Target, a YbaK/aminoacyl-tRNA synthetase-associated domain-containing protein from Bifidobacterium (possibly one domain of it): MAMMAGMDASNDHSHTDYAAFFEGLDVPCRTVEHTPLFTVQDGIDHGVAELMGVAPEHLVKNLLLRNTHGDLYLVVAFGDTRLDLKGLARALGSTRLSFAPAETMRETLGADPGCASMLGLLHNPHAQSIHLVIDEAVAGVQGDIGFAAGGNTRTVLFPAVALPTVAKALCPRNGPRVLALPAIR

Starting design, a 94-residue minibinder: MFVEEFLEVFEEMFDEKYGKGAFKQLKIFKRSRFPKGSKYAYKEQRKFLSSILIYLASGIFDDEELKEEFDLDDEQLEFLKEAFEEFKRRMRRR

Backbone model:
């Protein structure tokens, strides 16, 4: 990976771009820089949840899924959610869901495995074709929630109460679908 | 790309354990349709491993689900998990 030799998907979305976006929505945000995170468990194990001031159970993950017709769903869930893909397909009225391949994640979100983020929809030409799905439990958090912001070493945090506003601005045509995610627990 | 870095770590660890060139000579996973050592078999192995990386990073599958999805035995799964941890260690030390 040659950050200096070429453009990656994060080059179009500096922290200044995110700051301007949140300012335009009148939503307060803050940015935390940290060690690379590949899983939510990494965030717990390396003290990053504490650094961000977020309870470990309120850390979120973003999963890019694809159905048999190629429709893409970006799903926002708590890190400890064992998502029931079959149940989710039924709730969405979709054919069978599976993970989008790494190539699709790169092409549509500029993301490597583990790095998908709702914030990757900012100024993104694919935002009009990606269905944003949010666990209602995440929207109900009292306090801040965080999303990866241009890679896996930076997180932007904002009040969870603003999540519907932020999500709608990022995905105006396929606006957030908020539901109780089916889980295997 | 994380995929390329993970594949390099995996290949290095695999060859260290099973002998130089073992990764390129072995159908690591039963789903390959190409002769061992061919460029198409190597490409298929890389694609298969990239899928596994996505599943590991997702945090929604337990060991039994991973073994069933990718037709793995315990030794293969443990090796994959060790490679993933080594990959993460190397990425943090850059």
């Amino acid at each position: 990976m040659a950050m200096m030799a070429g453009m990656d998907a994060s080059n179009d979305h500096s922290h200044t771009d995110y700051a301007a976006f949140f300012e335009g929505l009148d939503v307060p945000c803050r940015t935390v820089e940290h060690t690379p995170l590949f899983t939510v468990q990494d965030g717990i194990d390396h003290g990053v949840a504490e650094l961000m001031g977020v309870a470990p159970e309120h850390l979120v993950k973003n999963l890019l899924l694809r159905n048999t017709h190629g429709d893409l769903y970006l799903v926002v869930a708590f890190g400890d959610t064992r998502l029931d893909l079959k149940g989710l397909a039924r709730a969405l009225g979709s054919t069978r869901l599976s993970f989008a391949p790494a190539e699709t994640m790169r092409e549509t979100l500029g993301a490597d495995p583990g790095c998908a983020s709702m914030l990757g929809l900012l100024h993104n030409p694919h935002a009009q074709s990606i269905h944003l799905v949010i666990d209602e439990a995440v929207a109900g958090v009292q306090g801040d929630i965080g999303f990866a912001a241009g890679g896996n070493t930076r997180t932007v945090l904002f009040p969870a109460v603003a999540l519907p506003t932020v999500a709608k601005a990022l995905c105006p045509r396929n606006g957030p679908r908020v539901l109780a995610l089916p889980a295997i627990r | 790309m994380f995929v390329e870095e993970f594949l390099e770590v995996f290949e290095e660890m695999f060859d260290e354990k099973y002998g130089k060139g073992a990764f390129k000579q072995l159908k690591i996973f039963k789903r390959s349709r190409f002769p061992k050592g061919s460029k198409y078999a190597y490409k298929e192995q890389r694609k298969f491993l990239s899928s596994i990386l996505i599943y590991l990073a997702s945090g929604i599958f337990d060991d039994e689900e991973l073994k069933e999805e990718f037709d793995l035995d315990d030794e293969q799964l443990e090796f994959l998990k060790e490679a993933f941890e080594e990959f993460k260690r190397r990425m943090r030390r850059r």

The site centers on target F38, F99 and P113. In the starting design, binder helix 1 lies against target F38 and the D112–C115 loop, while helix 3 covers target F99, P113 and nearby residues. The following binder loop and helix 4 reach target R82, and helix 5 surrounds target F38 and forms salt bridges with D42. All structures and binding outcomes here are predicted, and none is measured.

Trial 1 makes the substitution K43I in a binder loop, where the lysine has no steady contact with the target. Predicted binding is essentially unchanged, and the starting design is retained. The isoleucine also finds no lasting partner, which probably explains why trading a charge for a hydrophobic group matters little.

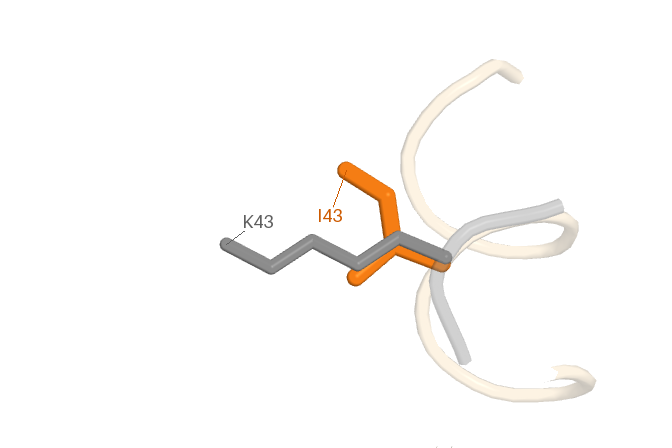
K43I, with the old side chain in gray and the new one in orange; target residues, blue in close-ups, are too distant to be drawn here. Here and below, any dashes link polar atoms that lie close in one sampled model; the description keeps to bonds found in a majority of the models.

Trial 2 tests F2D in helix 1, where the phenylalanine rests against target F38, D112, C115 and N152. The substitution is computed to be strongly unfavorable and is dropped. No reliable bound arrangement emerges, so new contacts cannot be assigned. The likely costs are the loss of a broad nonpolar surface and the placement of a negative charge beside target D112.

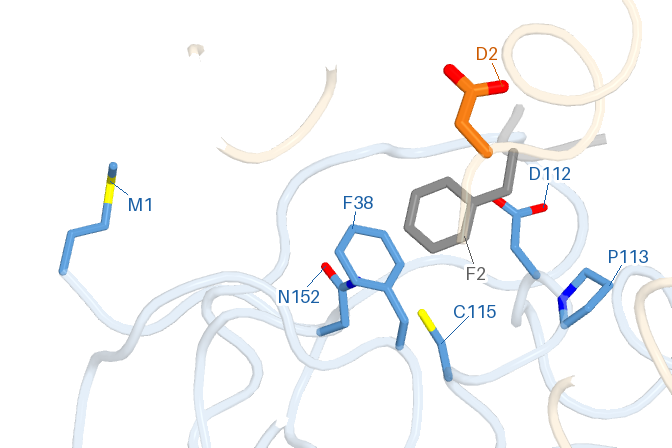
F2D, shown with target residues including F38, D112, P113, C115 and N152.

Trial 3 introduces Q45Y in helix 3, at a glutamine that makes no persistent target contact. Predicted binding is stronger, and this variant becomes the best design so far. The tyrosine makes no persistent contact either, so the contacts do not explain the gain. An effect on the binder's own fold is one possibility.

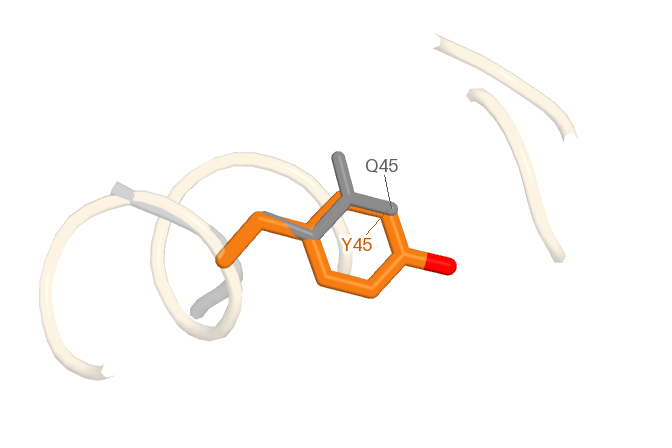
Q45Y, with no target residue near enough to be drawn.

Trial 4 adds I60V to the Q45Y design. Binder I60, in the loop after helix 3, lies against target R82, L83, L85 and F99. The substitution is computed to be about neutral and is not kept. Valine still touches target L83 and F99 but no longer R82 or L85, suggesting that a smaller branched side chain supplies the packing that matters here.

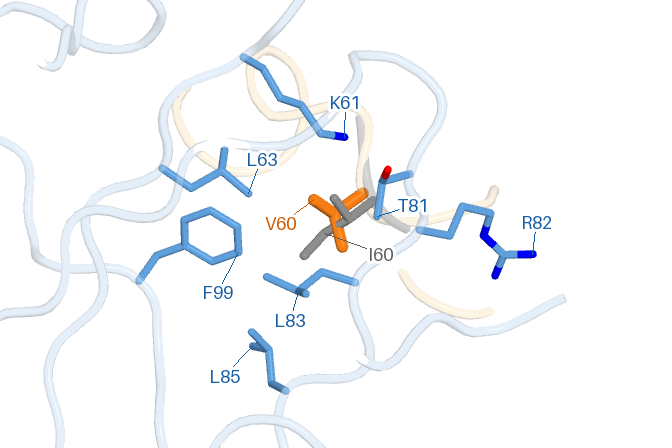
I60V among target K61, L63, T81, R82, L83, L85 and F99.

Trial 5 applies F2D to the Q45Y design, again replacing the ring that meets target F38, D112, C115 and N152. The variant is expected to be a much weaker binder than the best design so far and is discarded. As before, it cannot be placed on the target with confidence. Binder Y45 apparently does not compensate for an acid at this position.

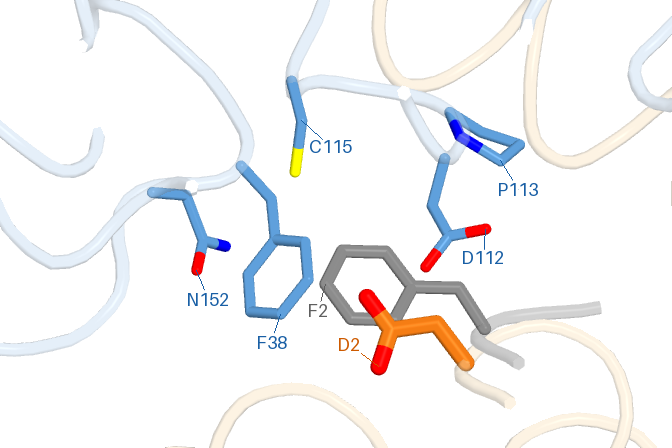
F2D in the Q45Y design, beside target F38, D112, P113, C115 and N152.

Trial 6 tests F2R, putting a long, positively charged side chain in place of the same ring between target F38 and the D112–C115 loop. This is expected to hurt, and F2 stays. Arginine only grazes target D112 and loses the other contacts. A charge complementary to D112 therefore seems a poor replacement for nonpolar packing.

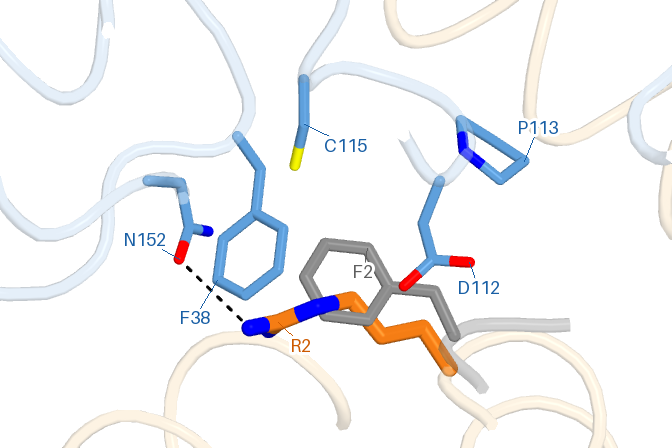
F2R, shown with target F38, D112, P113, C115 and N152.

Trial 7, F2L, exchanges that ring for an aliphatic side chain. Predicted binding is weaker, so the best design so far stands. Leucine lies against target D112 but gives up F38, C115 and N152. Taken with the aspartate and arginine results, this suggests that hydrophobicity alone is insufficient and that the ring's reach and flat face let it bridge the target's loops.

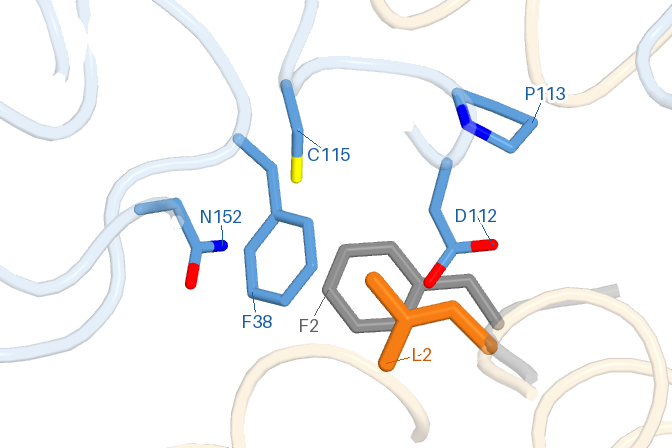
F2L, shown with target F38, D112, P113, C115 and N152.

Trial 8 makes A57Y in helix 3, where the alanine lightly brushes target F38, T39, P113 and G114. The change is computed to be highly unfavorable and is rejected. The prediction yields no dependable complex. The alanine probably sits where the two proteins approach too closely to admit a tyrosine, so light contact need not mean spare room.

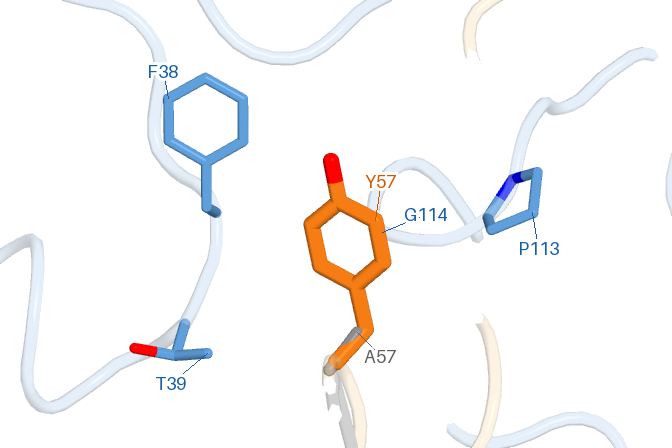
A57Y, with target F38, T39, P113 and G114.

Trial 9 tests S58F at the next position. The serine touches target F99, and its backbone hydrogen-bonds to target K61. Predicted binding is far weaker, and S58 is retained. The variant has no well-defined position on the target. Phenylalanine could in principle make the same backbone bond, so the likelier problem is bulk that keeps helix 3 from seating.

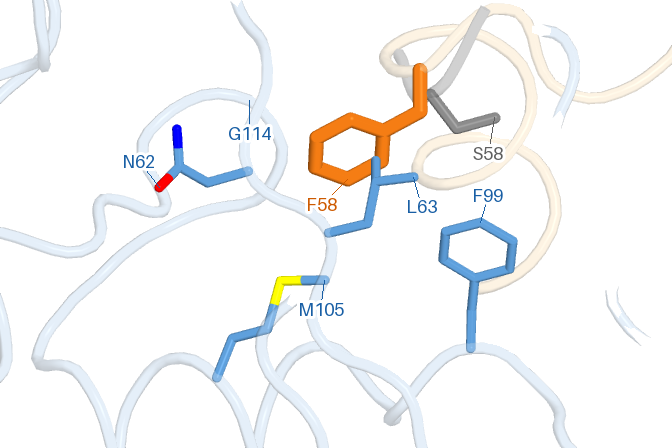
S58F, with target N62, L63, F99, M105 and G114.

Trial 10 introduces E65W in helix 4, replacing a glutamate that forms a salt bridge with target R82. It is expected neither to help nor to hurt appreciably and is not carried forward. Tryptophan makes no steady target contact. The lost salt bridge appears dispensable, perhaps because binder D62 also pairs with target R82.

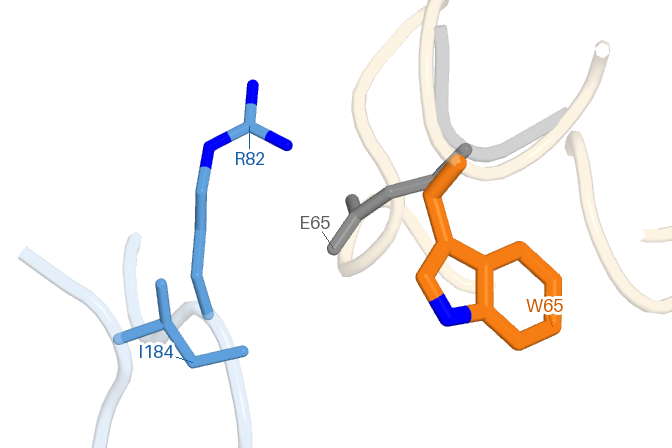
E65W, shown with target R82 and I184.

Trial 11, I60W, enlarges the loop residue that contacts target R82, L83, L85 and F99. The result is expected to be a weaker binder and is set aside. Tryptophan nevertheless lies against target L63, L83, L85 and F99 and makes a backbone hydrogen bond to R82, so the contacts alone do not explain the decline. Given that valine is tolerated, the large indole may fit only at some cost in strain.

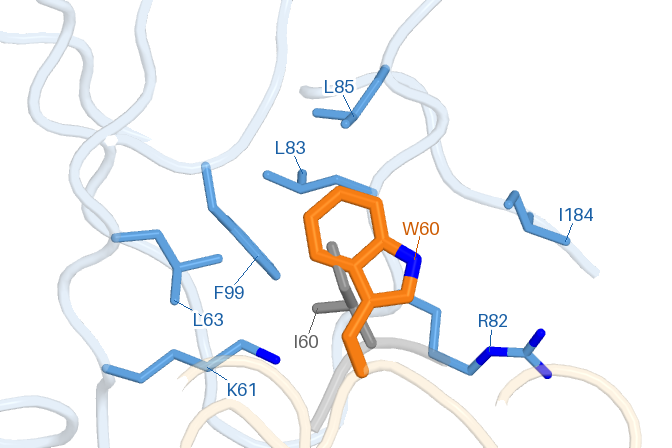
I60W among target K61, L63, R82, L83, L85, F99 and I184.

Trial 12 makes I54F in helix 3, where the isoleucine nestles among target F99, P101, A102, M105 and P113. This substitution is expected to hurt greatly and is dropped. Phenylalanine keeps those partners except P101, and binder F61 loses its contact with target F99. The rigid ring probably fits this hydrophobic patch less well than the branched chain and disturbs the neighboring packing.

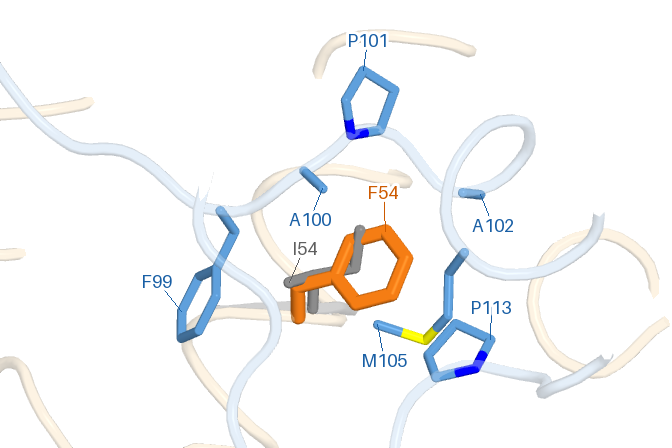
I54F, with target F99, A100, P101, A102, M105 and P113.

Trial 13 tests F87V in helix 5, at a phenylalanine that rests on target F38. The substitution is computed to be unfavorable, and F87 stays. Valine has no lasting target contact, and binder F2 also loses its contact with target C115. The shorter side chain likely loosens the aromatic cluster that binder F2 and F87 form with target F38.

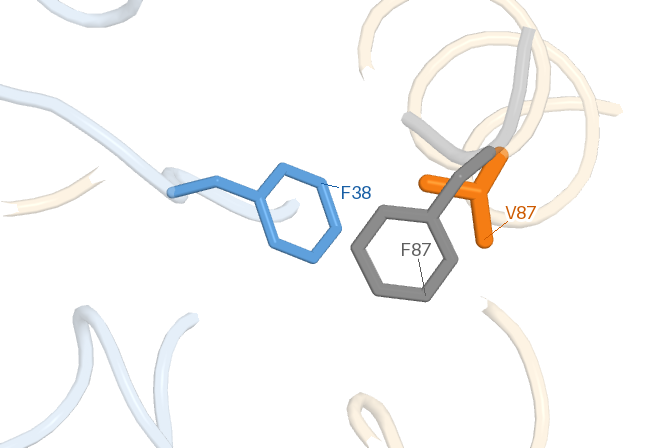
F87V, shown with target F38.

Trial 14 introduces S51D in helix 3, where the serine has no steady partner on the target. The variant is expected to be a stronger binder, making Q45Y+S51D the best design so far. Aspartate has no steady partner either, but binder F2 gains a backbone hydrogen bond to target D112. The benefit may be indirect, through a small shift in how the binder sits, although the link between the two positions is unclear.

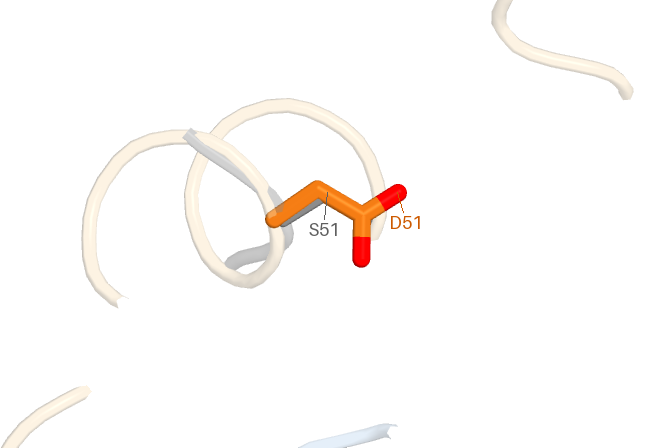
S51D, with no target residue close enough to appear.

Trial 15 adds Y40E to the Q45Y+S51D design, replacing a loop tyrosine that does not consistently touch the target. Predicted binding stays about level, and the substitution is not kept. Glutamate likewise remains off the interface, which probably accounts for the tolerance of such different chemistry.

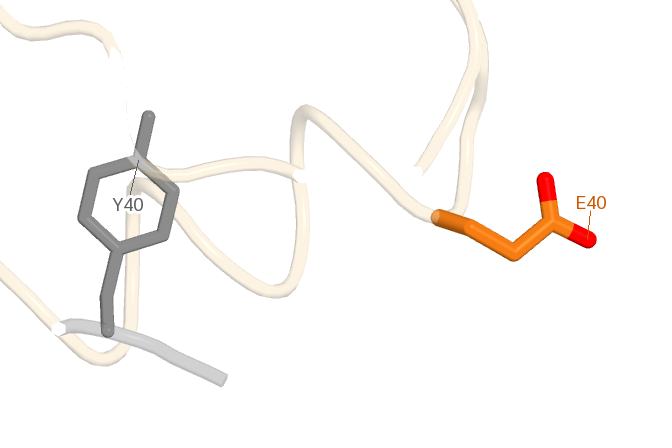
Y40E, with the previous binder superimposed on the new pose and no target residue near enough to be drawn.

Trial 16 makes L26F in helix 2, at a leucine without persistent target contact. The change is computed to be roughly neutral, so L26 is retained. Phenylalanine does not engage the target either, and its extra bulk seems to be accommodated away from the interface.

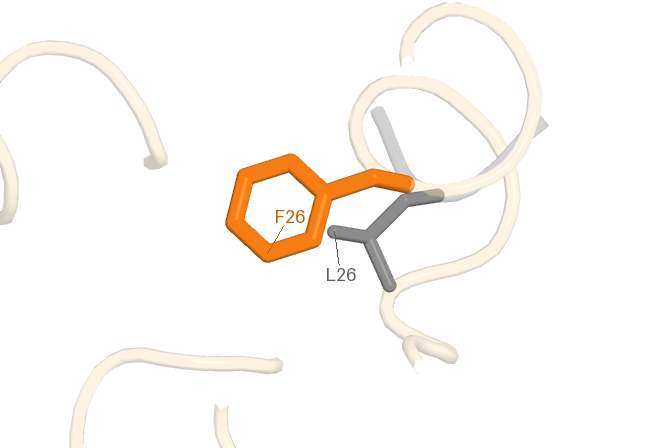
L26F, with no target residue within drawing range.

Trial 17 tests Q76E in helix 5, where the glutamine makes no steady target contact. The variant is expected to bind about as well as the best design so far and is not adopted. Glutamate is similar in size and also lacks a target partner, so its charge probably has little to act on across the interface.

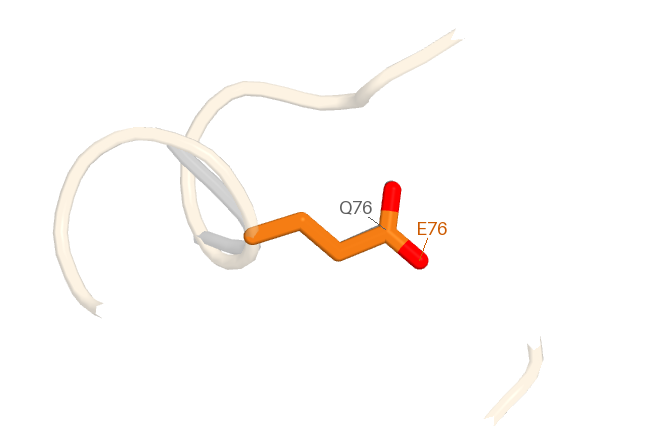
Q76E, with no target residue close enough to be shown.

The best design overall is Q45Y+S51D: MFVEEFLEVFEEMFDEKYGKGAFKQLKIFKRSRFPKGSKYAYKEYRKFLSDILIYLASGIFDDEELKEEFDLDDEQLEFLKEAFEEFKRRMRRR

Its predicted binding is far stronger than that of the starting design, and its interface is modelled with confidence. The starting contacts persist. In addition, binder F2 makes its backbone hydrogen bond to target D112, binder M1 touches target R106, binder R46 forms a salt bridge with target E103, and binder K88 lies against its salt-bridge partner, target D42. Apart from the F2 bond, which appears with S51D, these additions cannot be assigned to either substitution.

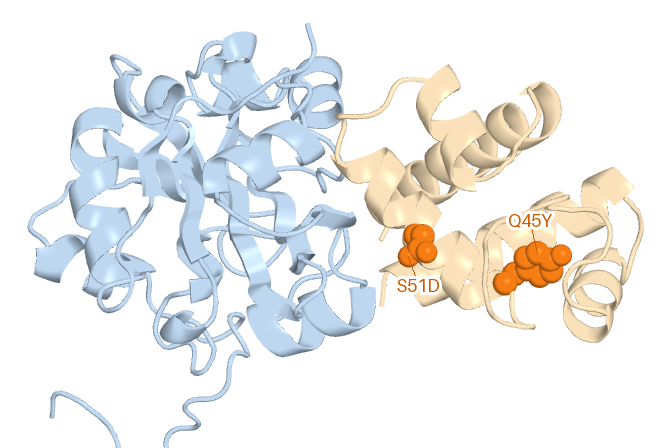
The final complex, with the target in pale blue, the binder in pale orange and the Q45Y+S51D side chains as orange spheres.

Against this target, the predictions favor closely fitted nonpolar packing around F38, F99 and P113. On the binder, they favor phenylalanine at position 2, bridging target F38 and the D112–C115 loop, and at position 87, against F38. Position 54 is best served by isoleucine rather than an aromatic ring, and position 60 by a compact branched residue, either isoleucine or valine. Small side chains are favored at positions 57 and 58, where helix 3 approaches the target closely.

Binder D62, K88 and R92 provide salt bridges to target R82 and D42, although their importance is untested, and the bridge from binder E65 appears optional. Binder Y45 and D51 are favored despite having no steady target contact, whereas the substitutions tried at positions 26, 40, 43 and 76 make little predicted difference. The predictions argue against a charged or smaller residue at binder position 2, a short side chain at 87, and large aromatic rings at 54, 57, 58 or 60.